Nanobody design against a Pleomorphomonas Hpt domain-containing protein

Target sequence: MNDDERMNGSPIDLRHLAEQTFGNAELEAEVLRLFLKQSRDCLDRLSATPDAGIAHLLLGSARGIGARAVAEAASALESALLRGSDGGADLVRLREAVAAATAFVEARLGGRG

Starting nanobody: QVQLQESGGGLVQAGGSLRLSCAASGNISDFFMLGWYRQAPGKERELVASIYLGRIPVYADSVKGRFTISRDNAKNTVYLQMNSLKPEDTAVYYCAALEGLDLRSLGGGVDGIDYWGQGTQVTVSS

Predicted complex (target, then binder):
């Protein structure tokens, strides 16, 4: 809801998203659905096996749609894995960020399904 | 792997028309994005026209109403019909394709594009 977005900050930078999707609502909805699918797949794969490349993929996707907290957490995880760390704490933060973005995206798409 | 080959460029008078073609070496019908970019001397490569999800055309403001992107899936070919050409349309035109979702290239960005053609020169004289 708009009030939640104002008080807690939005998990998705909606101005950025609108610019990236040319103000086209159909493209925006499809992009958000693909992000949900991709982020779930990335988290499943990272939970099974730490992989800096998968963290990097999620980082790029999050930046593309304006999911700044997801991007920050994915970047931290990627950096930890490249240093040889197990990245466990970073993966927890990434899951939390993705969960918040997911809830926001589902609410935004919710009147359609 | 897909290879993209542009054709149809050339020299044309202002006000004239050209039709660019981009032939793909394989099936591109389900690609996330198929499009045309251009790069004028001293400028960065910029989006001209694209088709997202096979059905959502997007055009740069500078070409709206003058250019039309289309495709022929049976021929694995993307077209750019360019009408009412102006000298500022002079550039190398590149075919581009994004097979799956790569959000870095949303908004017409060039990062993450899977396939580029080698380019075809369009020169519009006054």
């Amino acid at each position: 809801m708009n009030d939640d977005e104002r008080m807690n900050g939005s998990p998705i930078d909606l101005r950025h998203l609108a610019e990236q999707t040319f103000g086209n609502a159909e493209l925006e909805a499809e992009v958000l659905r693909l992000f949900l699918k991709q982020s779930r797949d990335c988290l499943d794969r990272l939970s099974a096996t730490p992989d800096a490349g998968i963290a990097h993929l999620l980082l790029g996707s999050a930046r593309g749609i304006g999911a700044r907290a997801v991007a920050e957490a994915a970047s931290a995880l990627e950096s930890a894995l490249l240093r040889g760390s197990d990245g466990g704490a970073d993966l927890v933060r990434l899951r939390e960020a993705v969960a918040a973005a997911t809830a926001f995206v589902e609410a935004r798409l919710g009147g359609r399904g | 792997q897909v290879q993209l080959q542009e054709s149809g460029g050339g020299l044309v008078q202002a006000g004239g028309s050209l039709r660019l073609s981009c032939a793909a070496s394989g099936n591109i019908s389900d690609f996330f994005m198929l499009g045309w970019y251009r790069q004028a001397p001293g400028k960065e490569r910029e989006l001209v026209a694209s088709i997202y999800l096979g059905r959502i055309p997007v055009y740069a403001d500078s070409v709206k109403g003058r250019f039309t992107i289309s495709r022929d899936n049976a021929k694995n070919t993307v077209y750019l019909q360019m009408n009412s050409l102006k000298p500022e349309d002079t550039a190398v035109y590149y075919c581009a394709a994004l097979e799956g979702l790569d959000l870095r290239s949303l908004g017409g960005g060039v990062d993450g594009i899977d396939y580029w053609g080698q380019g075809t020169q369009v020169t519009v004289s006054s």

The site is mostly helical. The binder's CDR2 meets target E26, L27, E30 and the loop residue F22, which framework L47 also touches. CDR3 lies against target Q20, V31, L34, F35, G60, S61 and I65. Numbering runs sequentially along each chain, with no antibody scheme.

All structures and binding outcomes here are computed, and none has been checked by experiment. Each candidate is made from the best design so far and compared with it. Mutations are always in the binder.

The R55H+L101M variant is predicted to bind about as strongly as the starting design. In CDR2, R55 forms salt bridges with target E26 and E30, whereas histidine hydrogen-bonds only to E26. In CDR3, methionine keeps the L101 contact with target L34 and adds V31. A loss and a gain may offset each other. Neither mutation is kept.

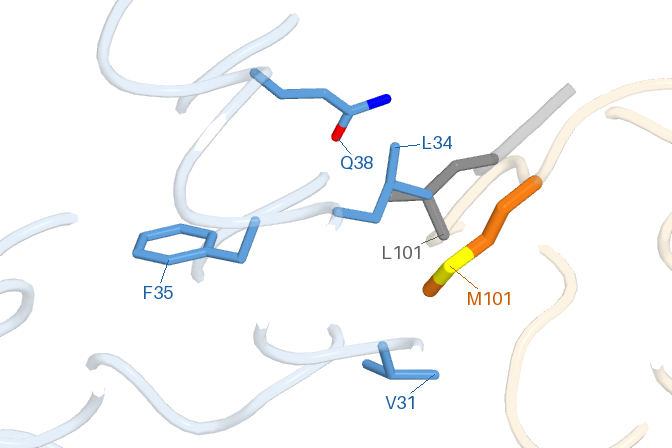
L101M near target V31, L34, F35 and Q38, with the old side chain gray, the new one orange and target residues blue. Here and below, any dashes link polar atoms that lie close in one sampled model; the text counts only contacts that most of the models share.

With Y52F+L106I, modelled binding is about as tight as before. Phenylalanine in CDR2 keeps the tyrosine's contact with target L27 but loses F22. Isoleucine in CDR3 meets target Q20 and V31, as leucine does, though binder G107 loses its backbone hydrogen bond with Q20. These conservative swaps seem tolerated, but are not kept.

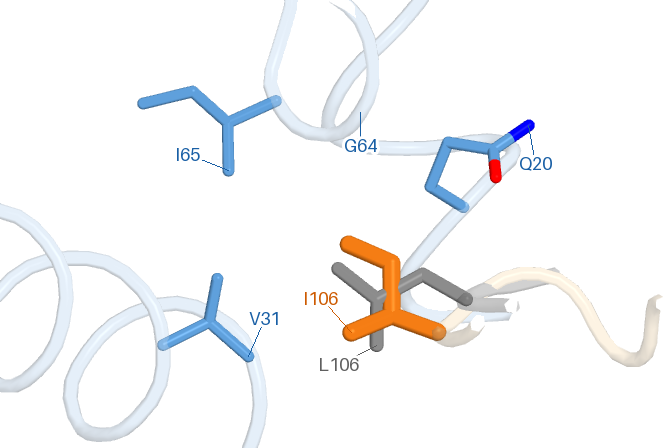
L106I beside target Q20, V31, G64 and I65.

L53P+V58N is predicted to be unfavorable. Binder L53 normally rests against target E30, and V58 against F22. The variant has no reliable placement, so its contacts are unknown. Proline may distort CDR2, and asparagine may be a poor partner for an aromatic ring.

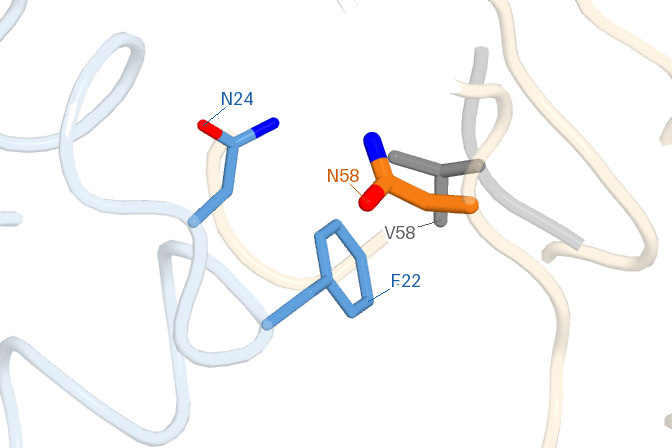
V58N beside target F22 and N24.

Swapping in I56G+R104H is expected to leave a much weaker binder, and its position on the target is uncertain. Glycine removes the side chain that lies against target E26 and L27, plausibly a costly loss. Histidine replaces the arginine touching target G60, and the two effects cannot be separated.

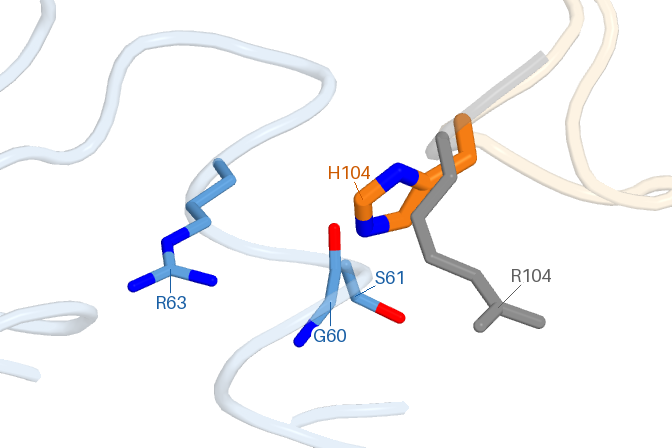
R104H beside target G60, S61 and R63.

Under I56M+L106Y, predicted affinity falls sharply, again without a dependable model of the complex. Binder I56 contacts target E26 and L27, and L106 contacts Q20 and V31. Both replacements reach farther, and the tyrosine ring in particular may not fit where an aliphatic side chain does.

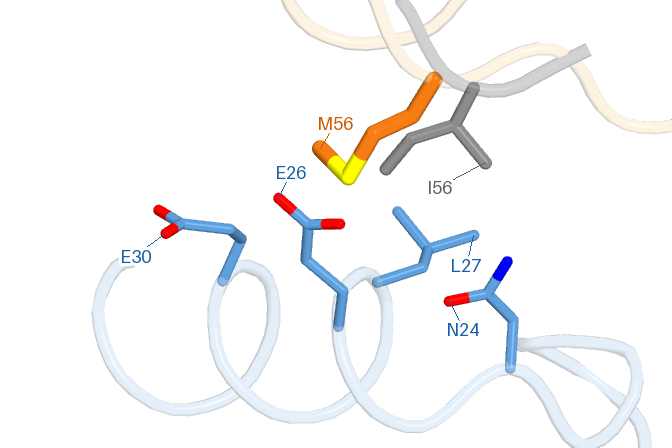
I56M beside target N24, E26, L27 and E30.

The L53V+G107V variant is predicted to bind less strongly and cannot be placed with confidence. Valine shortens the side chain touching target E30. At binder 107, it adds a branched side chain where glycine's backbone hydrogen-bonds to target Q20, possibly crowding that close approach.

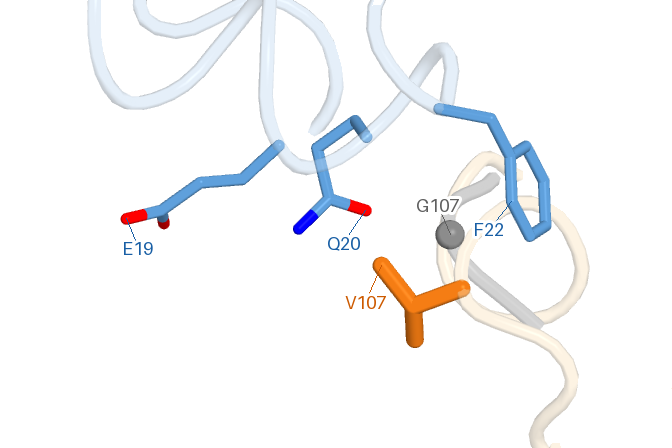
G107V beside target E19, Q20 and F22.

With Y52G+L101Y, the binder is expected to hold the target far more loosely. One mutation removes the ring lying against target F22 and L27, and the other puts a bulkier ring where leucine meets target L34. Either could upset the fit, but the modelled complex is too uncertain to tell. The starting design still stands.

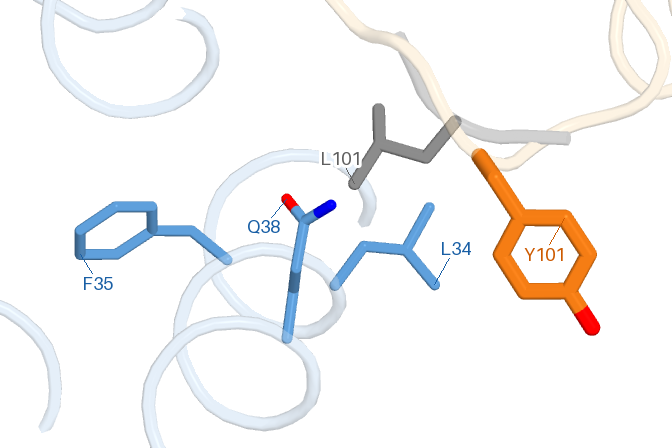
L101Y near target L34, F35 and Q38, with the variant laid onto the earlier design's pose.

V58H+D102W is predicted to be favorable. In CDR3, D102 makes no consistent contact, while tryptophan reaches target Q38, C42 and L57. Histidine keeps the V58 contact with target F22. Elsewhere, binder F32 in CDR1 gains target V31, and L47 loses F22. The surface covered by the large indole ring is a likely source of the gain, although the mutations are not tested apart. Both are carried forward.

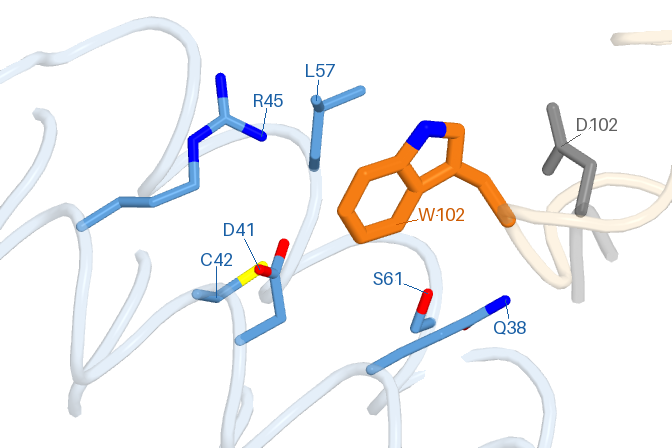
D102W among target Q38, D41, C42, R45, L57 and S61.

Swapping in I56L+G100K is expected to give a weaker binder than the best design so far. Leucine keeps the contacts with target E26 and L27, and neither glycine nor lysine at binder 100 steadily touches the target. Binder L103 gains target I65, but F32 loses V31 and L34, and R55 loses its salt bridge to E30. Lysine may act indirectly by reshaping CDR3. The pair is dropped.

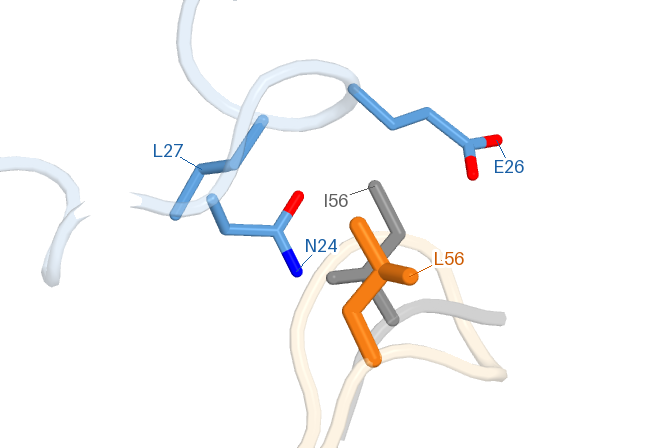
I56L beside target N24, E26 and L27.

Under I56L+L103T, predicted affinity rises. Leucine 56 again meets target E26 and L27. In CDR3, L103 lies against target F35 and S61, whereas threonine only grazes G60 and G64. Binder L101 now takes up F35 and S61, while G107 loses its hydrogen bond with target Q20. The smaller threonine may let L101 settle into the hydrophobic patch. Both mutations are kept, and their success makes G100K the likelier problem in the previous candidate.

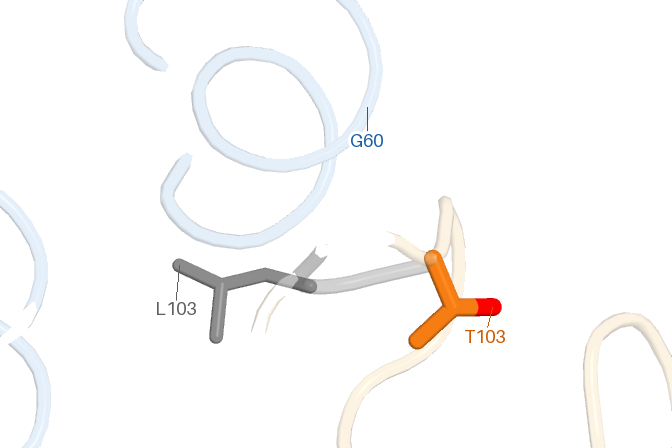
L103T near target G60, with the old binder laid onto the new pose.

The L53I+G107D variant is predicted to bind less strongly than the best design so far. Isoleucine preserves the contact with target E30. Glycine 107 only brushes target Q20 and F22 at this stage, while aspartate presses against F22. A carboxylate against that nonpolar ring may be costly. The pair is not kept.

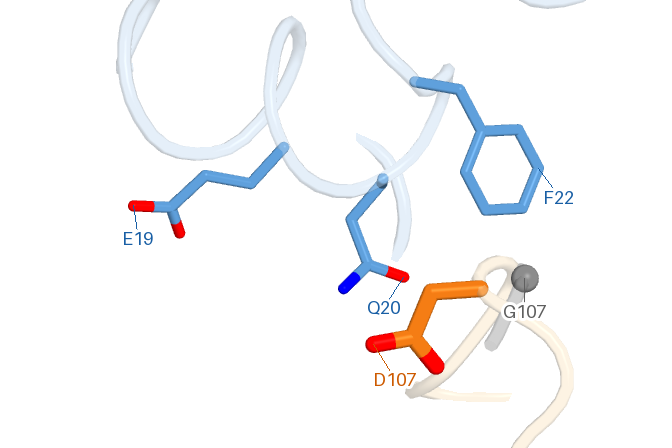
G107D beside target E19, Q20 and F22.

With R104G+L106I, modelled binding is tighter. In the preceding best design, binder R104 sits against target R63, bringing two positive charges together. Glycine removes that pairing and forms a backbone hydrogen bond with target G60. Isoleucine keeps the leucine's contacts with target Q20, V31 and G64, but not its hydrogen bond to Q20. Relief of charge repulsion is a plausible explanation, though neither mutation is isolated. Both are carried forward.

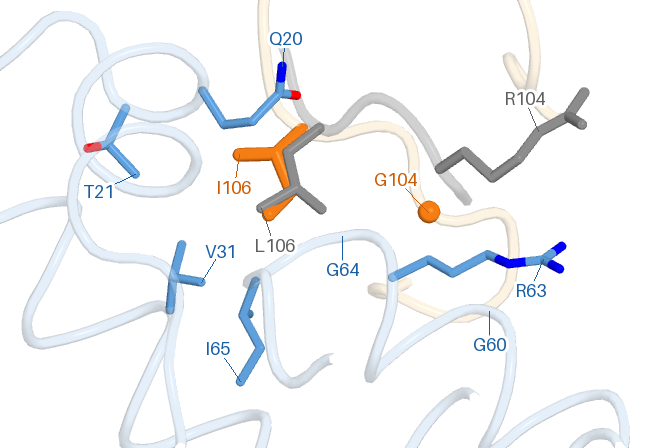
L106I and R104G among target Q20, T21, V31, G60, R63, G64 and I65.

L56I+S105D has essentially no predicted effect. Either isomer at binder 56 contacts target E26 and L27, suggesting that the two are interchangeable. In CDR3, S105 has no lasting contact and aspartate only skims target Q20. The best design so far is unchanged.

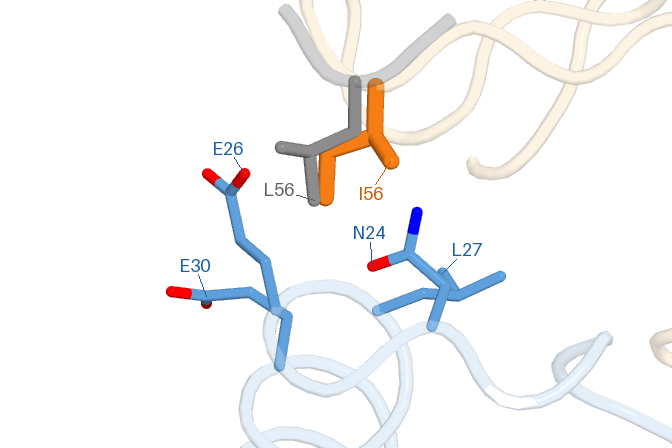
L56I beside target N24, E26, L27 and E30.

Swapping in Y52S+G104R is expected to leave a far weaker binder. Serine gives up the ring contacts with target F22 and L27 and hydrogen-bonds to E30. Binder F32 and the G54 backbone also engage E30, while L53 and R55 lose it. Arginine 104 forfeits the backbone bond with target G60 and finds no steady partner. The new contacts apparently cannot make up for these losses, and the pair is dropped.

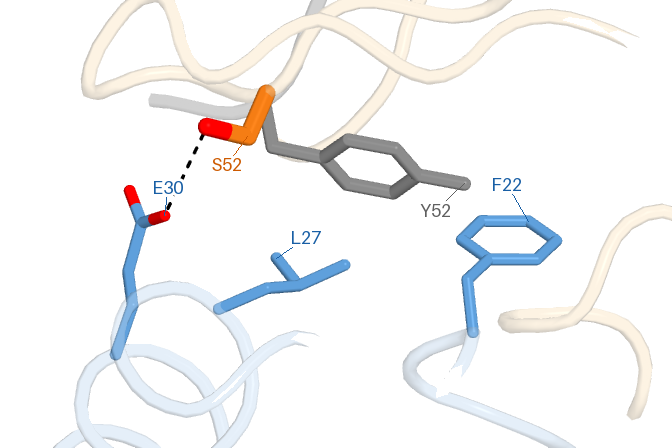
Y52S beside target F22, L27 and E30.

Under Y52R+R55K, predicted affinity drops steeply, and the binder's placement is unreliable. Arginine puts a charge where tyrosine covers the nonpolar target residues F22 and L27. Lysine stays positive but may not bridge both target E26 and E30 as R55 does. Neither is kept.

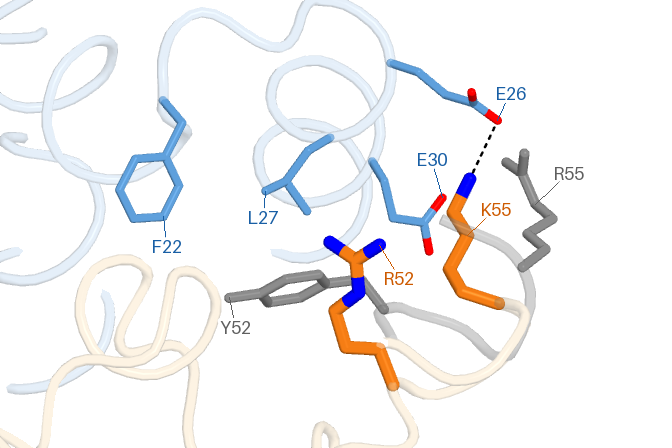
R55K and Y52R near target F22, E26, L27 and E30.

The G107H+G108E variant is predicted to bind much less strongly. In the best design so far, G107 again hydrogen-bonds through its backbone to target Q20, which histidine only grazes. Binder 108 moves from a slight touch on target F22 to one on E19, a like charge for the new glutamate. This stretch of CDR3 may need glycine to approach closely, and the pair is dropped.

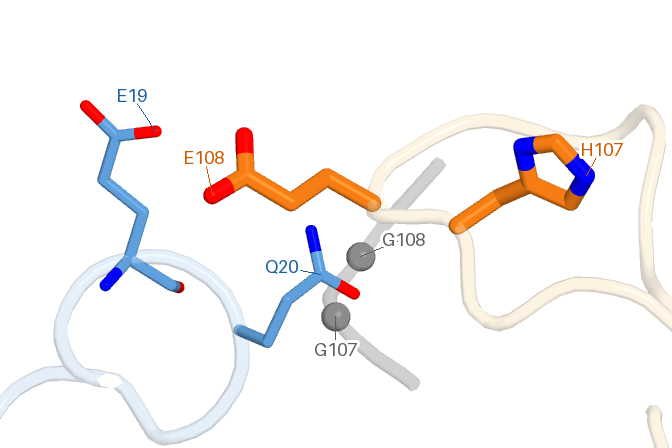
G107H and G108E near target E19 and Q20, with the old binder laid onto the new pose.

With F32Y+L101F, modelled binding is looser. Tyrosine keeps the CDR1 contacts with target V31 and L34. Phenylalanine 101 retains target L34, F35 and S61, but loses V31, Q38 and the backbone hydrogen bond with S61, although binder W102 gains a contact with S61. The rigid ring probably fits this patch less well than leucine. Neither mutation is kept.

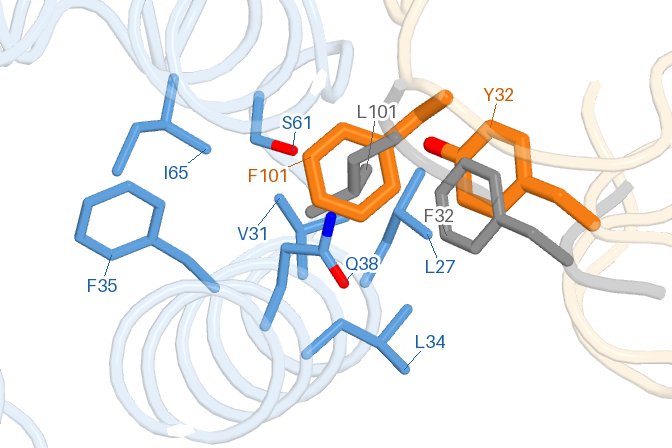
L101F and F32Y among target L27, V31, L34, F35, Q38, S61 and I65.

The best design overall carries I56L+V58H+D102W+L103T+R104G+L106I. It is predicted to bind far better than the starting nanobody, and its interface is modelled with confidence.

Final nanobody: QVQLQESGGGLVQAGGSLRLSCAASGNISDFFMLGWYRQAPGKERELVASIYLGRLPHYADSVKGRFTISRDNAKNTVYLQMNSLKPEDTAVYYCAALEGLWTGSIGGGVDGIDYWGQGTQVTVSS

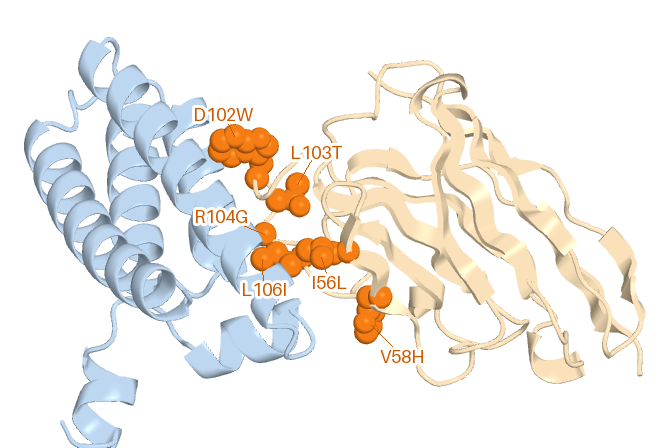
The final complex, with the target pale blue, the binder pale orange and side chains that differ from the start as orange spheres.

Because mutations come in pairs, preferences at single positions remain inferences. In CDR3, the predictions favor a flexible aliphatic residue at 101 against target V31, L34 and F35, supported by F32 from CDR1. They also favor tryptophan at 102 for target Q38, C42 and L57, and leucine or isoleucine at 106 for Q20 and V31. Small residues suit the positions around these: threonine at 103, and glycine at 104 and 107, whose backbones bond to target G60 and Q20.

In CDR2, the predictions favor an aromatic ring at 52 against target L27 and F22, with histidine at 58 also meeting F22. Leucine at 53, arginine at 55 and leucine or isoleucine at 56 suit the surface around target E26 and E30. The choices to avoid, each seen in candidates predicted to bind worse, are small or charged residues at 52, rings at 101 or 106, lysine at 100 and any replacement of G107. A positive charge near target R63 also appears unfavorable.